# Tuning a minibinder against an HPt domain-containing protein

The target, an HPt domain-containing protein from Robiginitomaculaceae: MNTQAIDFEHLNTYLGGEVSLIAEVFGLFKNQVEMWSKMMNADADDDSWASVMHSLKGSARAVGAARLAGLCAHGEELVGASNSPIRRAAHIDEIRFEIDRALIEIGRWEYRQTLASMRSGA

The starting design, a 63-residue minibinder: MEEKVERVVKKLMDENAEMVKIQEKLGFDMESILKRVVKIYLKQGKDPEDPDIYEFIKGLIGS

Predicted starting complex, target first:
Amino acid sequence: MNTQAIDFEHLNTYLGGEVSLIAEVFGLFKNQVEMWSKMMNADADDDSWASVMHSLKGSARAVGAARLAGLCAHGEELVGASNSPIRRAAHIDEIRFEIDRALIEIGRWEYRQTLASMRSGA
Amino acid sequence: MEEKVERVVKKLMDENAEMVKIQEKLGFDMESILKRVVKIYLKQGKDPEDPDIYEFIKGLIGS
């Protein structure tokens, strides 16, 4: 089973394997998750909580981060009768862990591109 | 073809204006990025307004 945080085959399919474009897309993703990570608040009203989860889910799906997207989808359900700040706080920890995994995989990918460019990238 | 690229990109930017502004404030040239993505599909003979492709591009914006 795939244990990687990012489905690179997904990205190659949708971005035509263009390295510089993939790098820019990863830049967009990094900014999106940094922003949403700061906005995650276990005590937020239901609409604010669900909106952040939904946005993270969209960002995750776009880069092929299936596990992160699944966590965000479950997070959307922590509203109404299922709203528990303790459960939300634990869920935030899981989401941040998966974000960190994704950022590590992105960093490894970026390092490989740097090495390739030093060999005249061709 | 270039007019089609600009029309599709403008539609994407207009439909996702709030997130586009956020990314631009952070230093990303969203118009340039979206033009490059749309051009990939057009060069392949694919329709960037195909639902699967369009939804992927919207997800890249963060919407």
């Amino acid at each position: 089973m795939n244990t990687q945080a990012i489905d690179f085959e997904h990205l190659n399919t949708y971005l035509g394997g263009e390295v510089s474009l993939i790098a820019e897309v990863f830049g967009l993703f990094k900014n999106q998750v940094e922003m949403w990570s700061k906005m995650m608040n276990a005590d937020a009203d239901d609409d604010s909580w669900a909106s952040v989860m939904h946005s993270l889910k969209g960002s995750a799906r776009a880069v092929g981060a299936a596990r992160l997207a699944g966590l965000c989808a479950h997070g959307e359900e922590l509203v109404g009768a299922s709203n528990s700040p303790i459960r939300r706080a634990a869920h935030i920890d899981e989401i941040r862990f998966e974000i960190d995994r994704a950022l590590i995989e992105i960093g490894r990918w970026e390092y490989r591109q740097t090495l390739a460019s030093m060999r005249s990238g061709a | 073809m270039e007019e089609k690229v600009e029309r599709v990109v403008k539609k994407l930017m207009d439909e996702n204006a709030e997130m586009v502004k956020i990314q631009e404030k952070l230093g990303f040239d969203m118009e340039s990025i979206l033009k490059r993505v749309v051009k990939i599909y057009l060069k392949q003979g694919k329709d960037p307004e195909d639902p699967d492709i369009y939804e992927f591009i919207k997800g890249l914006i963060g919407s």

The site is mostly helical. It combines the target's nonpolar L15, L21, V25, L28, M35 and A62 and aromatic Y14 and W36 with polar groups such as E24, N31 and Q32. All three binder helices reach it.

Structures and outcomes here are computed, so experiments might tell a different story. Each variant carries one binder substitution and is compared with the working design, the best so far.

## I33E

I33, in binder helix 2, lies against the target's E24 and L28. With glutamate there, predicted binding is much weaker, and no reliable pose emerges. The substitution probably costs nonpolar contact with L28 while bringing a negative charge close to E24.

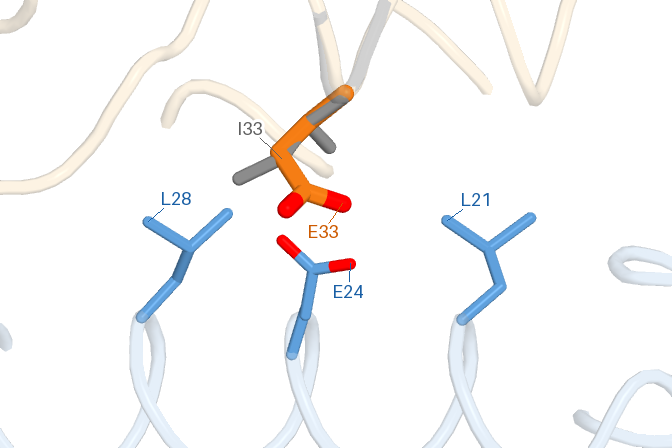
I33E overlaid on the earlier pose near target L21, E24 and L28, with the old side chain gray, the new one orange and target residues blue. Each close-up shows one of several predicted models, with close polar atoms joined by dashes; the text goes by what most predictions agree on, which may be fewer bonds.

## R36F

R36, also in helix 2, forms a salt bridge with target E24, hydrogen-bonds to S20 and rests on L21. Phenylalanine is predicted to be strongly deleterious, leaving the binder's placement uncertain. A ring might cover L21, but it cannot replace either polar interaction.

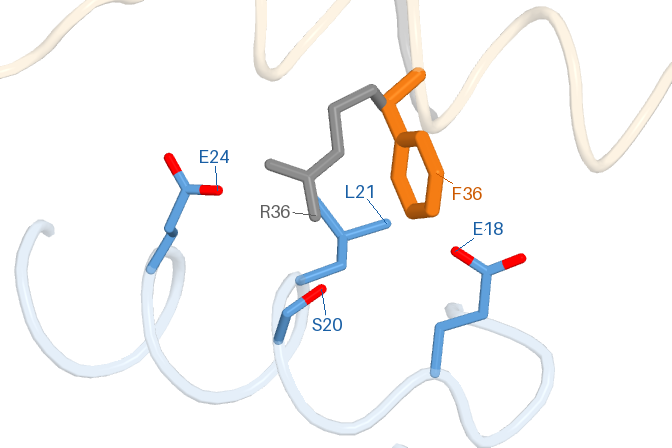
R36F overlaid on the earlier pose near target E18, S20, L21 and E24.

## F56V

In helix 3, F56 touches the target's H10, Y14 and A62. Valine makes predicted binding stronger, and this variant becomes the working design. V56 retains only the Y14 contact, so the contacts alone do not explain the gain. Perhaps a smaller side chain lets the helix settle more comfortably.

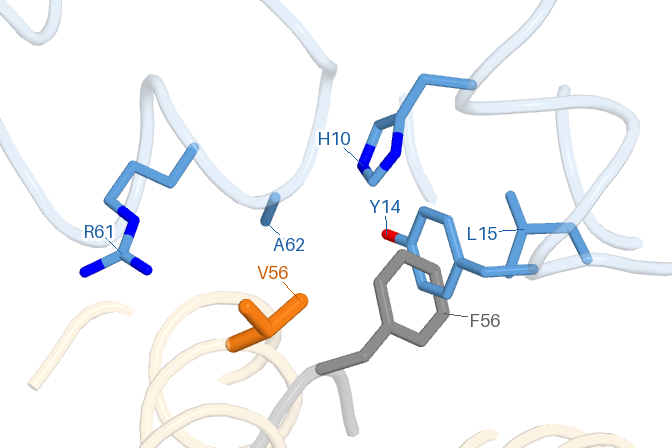
F56V with target H10, Y14, L15, R61 and A62.

## L60R

L60, one turn further along, sits against target V25 and A62, and its backbone hydrogen-bonds to Q32. Predicted binding is far weaker with arginine, and the complex has no dependable pose. A long, charged side chain is probably hard to bury between these nonpolar residues.

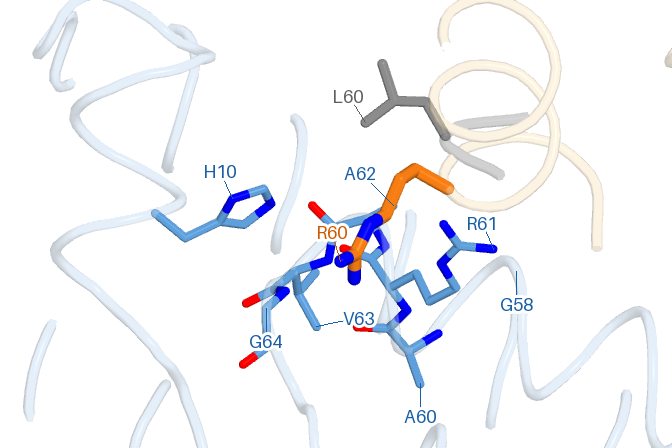
L60R overlaid on the earlier pose near target H10, G58, R61 and A62.

## R36Q

In the working design, R36 still touches target L21 and pairs with E24. Glutamine is predicted to be highly deleterious, and the binder again lacks a well-defined position. Glutamine can hydrogen-bond but is shorter and uncharged. Together with R36F, this suggests that arginine's charge and reach matter beside E24.

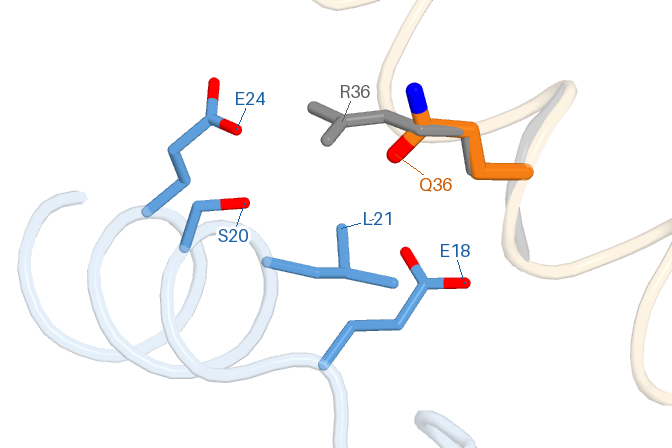
R36Q overlaid on the earlier pose near target E18, S20, L21 and E24.

## V56A

V56 touches only target Y14 at this stage. Trimming it to alanine is predicted to be neutral, so valine stays. A56 has no persistent target contact, while binder M19 picks up target W36 and binder S63 makes a backbone hydrogen bond to target S55. Either these gains offset the loss, or position 56 contributes little directly.

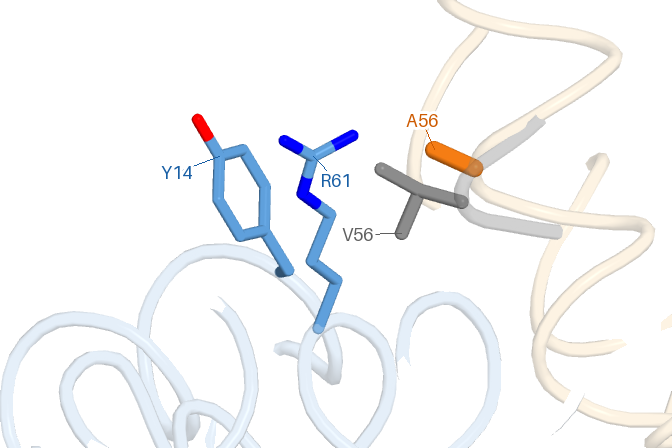
V56A with target Y14 and R61.

## I40E

I40, in helix 2, rests on the target's L15 and G16. Glutamate leaves predicted binding about the same, and the working design keeps isoleucine. E40 touches the same two residues. Its methylene groups may supply that contact while the carboxylate stays in water, an option that position 33 apparently lacks.

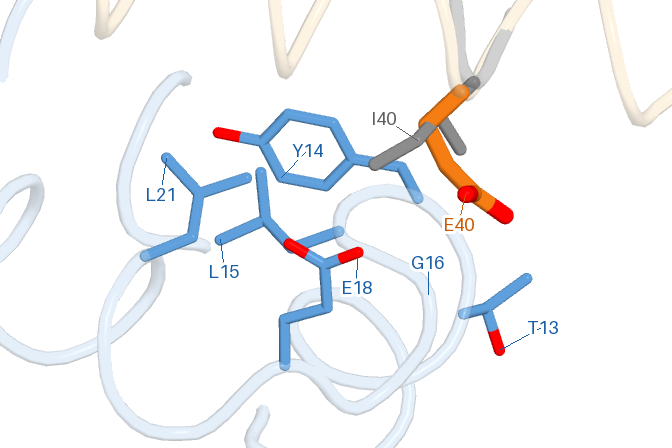
I40E with target Y14, L15, G16, E18 and L21.

## Y41L

The neighboring binder residue, Y41, leans on target Y14. Leucine is predicted to be beneficial and joins F56V in the working design. L41 has the same partner, so no new contact accounts for the improvement. A compact aliphatic side chain may simply fit against the target's ring better than another tyrosine does.

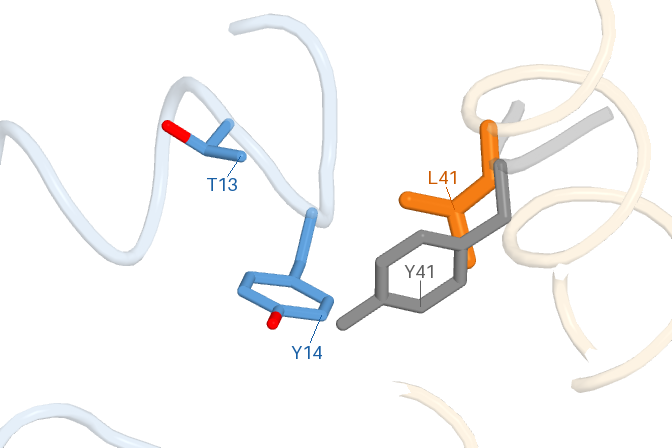
Y41L with target T13 and Y14.

## Q23M

Q23, in helix 1, contacts target L28. Predicted binding is stronger with methionine, which is carried forward. M23 keeps L28 and also reaches Q32, while binder M19 gains contact with target W36. Methionine is flexible like glutamine but lacks the polar amide, which probably makes it a better partner for leucine.

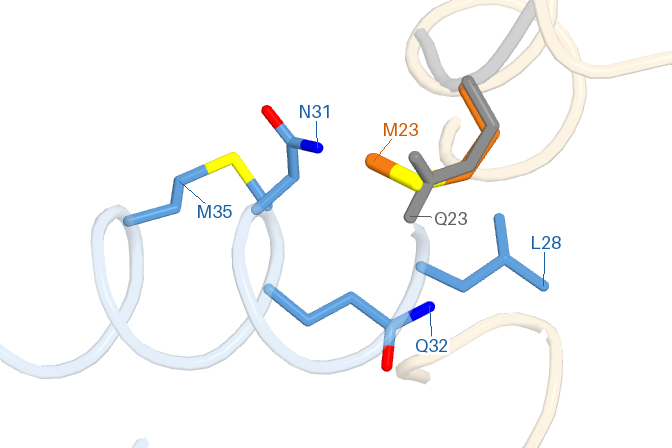
Q23M with target L28, N31, Q32 and M35.

## G62N

Binder G62, just past helix 3, only grazes the target's Q32, W36, S55 and S59. Asparagine makes predicted binding weaker and is not kept.

N62 nevertheless packs against Q32, W36 and S55, and hydrogen-bonds to W36, S59 and the S55 backbone. Meanwhile, binder I61 loses its backbone hydrogen bond to Q32. Making room for a side chain may distort the end of the helix at a cost the new contacts do not repay.

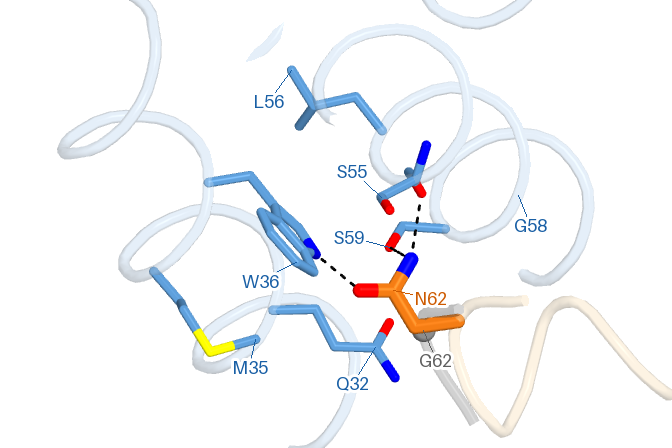
G62N with target Q32, W36, S55 and S59.

## G59L

Binder G59, within helix 3, lightly brushes target Q32, G58, S59 and A62. Leucine is predicted to be strongly deleterious. L59 reaches target R61 and A62, and binder I22 meets M35, but binder M23, L26 and I33 lose their contacts with L28, N31 and E24, respectively. Losses so far away suggest that the added bulk displaces the whole binder.

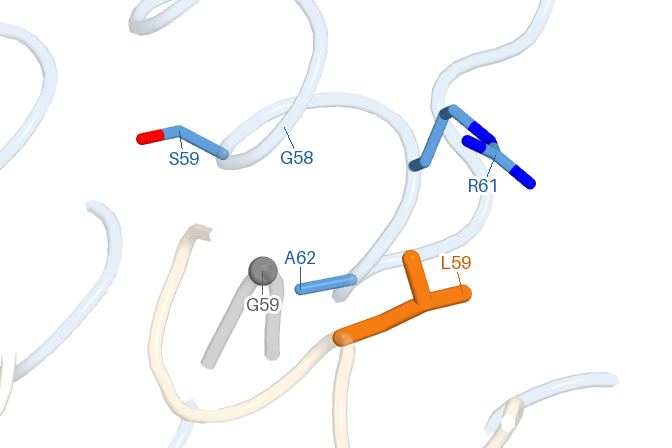
G59L with target G58, S59, R61 and A62.

## G59A

Alanine adds just a methyl group to the same lightly touching glycine. Predicted binding is much weaker, and G59 stays. A59 contacts target G58 and A62, and binder R36 regains its hydrogen bond to S20, but binder L60 loses target A62. Although alanine usually favors a helix, this one seems to approach the target too closely to fit a side chain here.

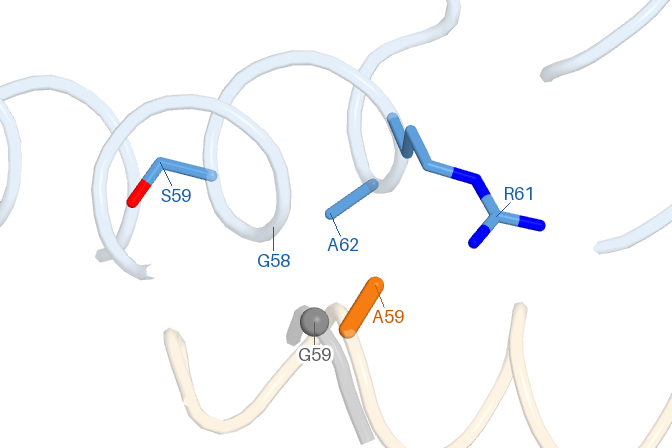
G59A with target G58, S59, R61 and A62.

## G62F

Phenylalanine replaces binder G62, which skims target Q32, W36, S55 and S59. The substitution is predicted to be severely deleterious. F62 makes only faint contact with Q32. Binder helix 1 gains contacts with target N31, Q32 and M35, but binder I40 leaves G16 and L60 loses its backbone hydrogen bond to Q32. As with asparagine, the side chain appears to disturb how helix 3 meets Q32.

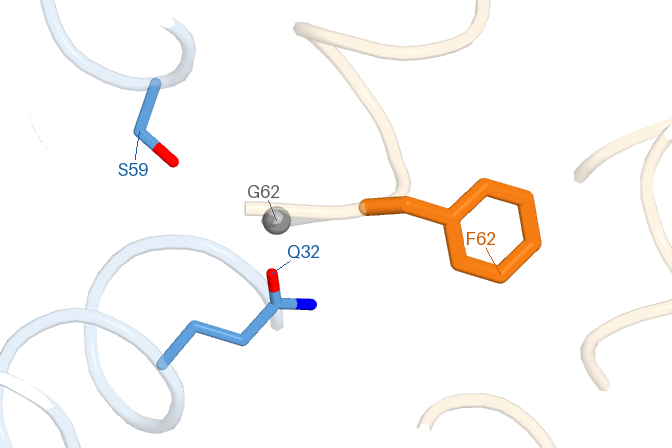
G62F with target Q32 and S59.

## L60R with F56V+Y41L+Q23M

Arginine is tried at position 60 in the updated working design, where leucine still contacts target V25 and A62 and bonds to Q32 through its backbone. Predicted binding is again far weaker, with no trustworthy pose. The gains elsewhere do not seem to make this nonpolar spot any more tolerant of arginine.

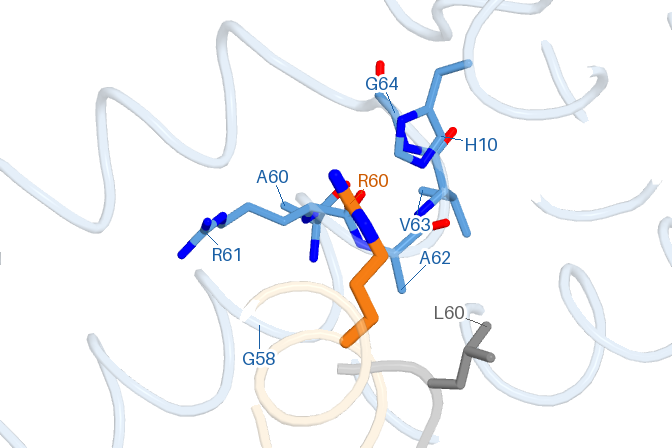
L60R overlaid on the working design's pose near target H10, G58, R61 and A62.

## F28E

Binder F28, in the loop after helix 1, covers target G27 and L28. Glutamate is predicted to be deleterious. E28 still touches L28 and hydrogen-bonds to N31, but no longer covers G27. Binder I22 and L26 gain target M35 and I40 gains E18, while M19 loses M35 and both M23 and I33 lose L28. The flat ring probably suits the surface over G27 and helps hold the nonpolar cluster around L28 together.

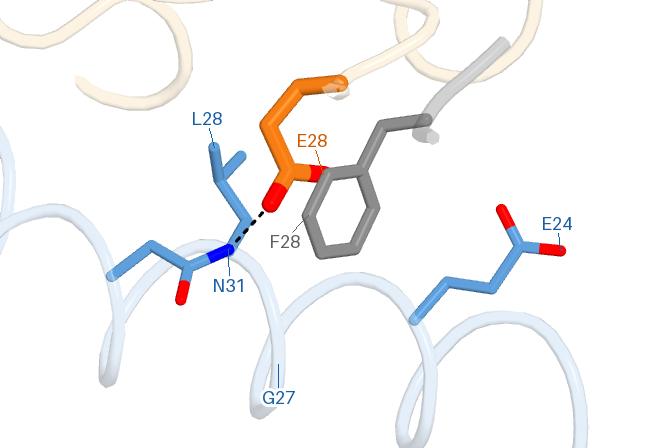
F28E with target E24, G27, L28 and N31.

## V56Q

V56 now touches both H10 and Y14 of the target. With glutamine, predicted binding is weaker, so valine remains. Q56 keeps Y14 but loses H10, and binder V37 gains Y14. Since alanine matches valine while phenylalanine and glutamine do less well, the position seems to prefer something small and nonpolar.

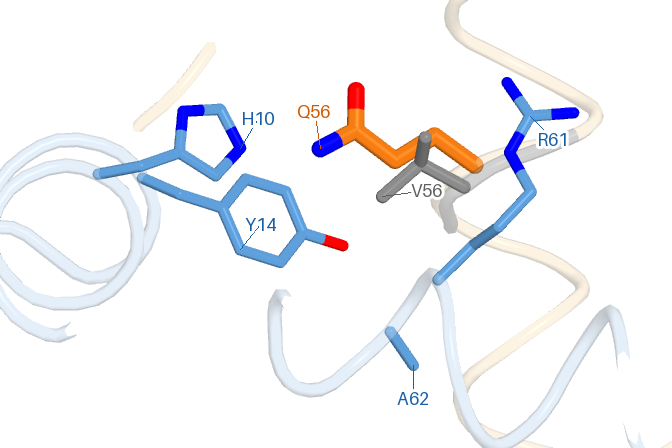
V56Q with target H10, Y14, R61 and A62.

## The final design

The best design overall is Q23M+Y41L+F56V: MEEKVERVVKKLMDENAEMVKIMEKLGFDMESILKRVVKILLKQGKDPEDPDIYEVIKGLIGS

Its predicted binding is much stronger than that of the starting design, and its interface is modelled with confidence. Binder Q44 also hydrogen-bonds to the backbone of target T13, and binder K46 rests against T13, though neither position was varied.

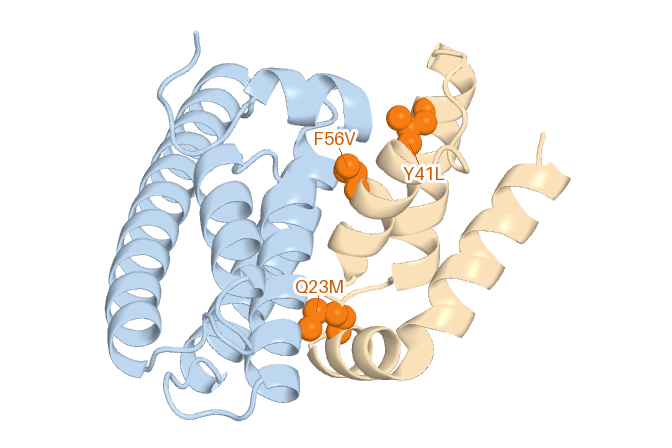
The final complex, with the target pale blue, the binder pale orange and the substituted side chains as orange spheres.

## What this target wants from a binder

The predictions favor nonpolar cover around target L28, supplied by binder M23, F28, M30 and I33. They also favor arginine at binder position 36 to pair with target E24, and leucine at 60 against target V25 and A62. Beside target Y14, aliphatic side chains do better than the original rings, with leucine at binder position 41 and valine or alanine at 56. Position 40 accepts isoleucine or glutamate.

Glycine is favored at binder positions 59 and 62, leaving helix 3 free to lie close and bond to target Q32 through its backbone. The predictions argue against adding side chains there, against placing charge at 28, 33 or 60, against glutamine at 56, and against giving up the salt bridge. A substitution that adds local contacts can still weaken predicted binding, so each needs to be judged across the whole interface.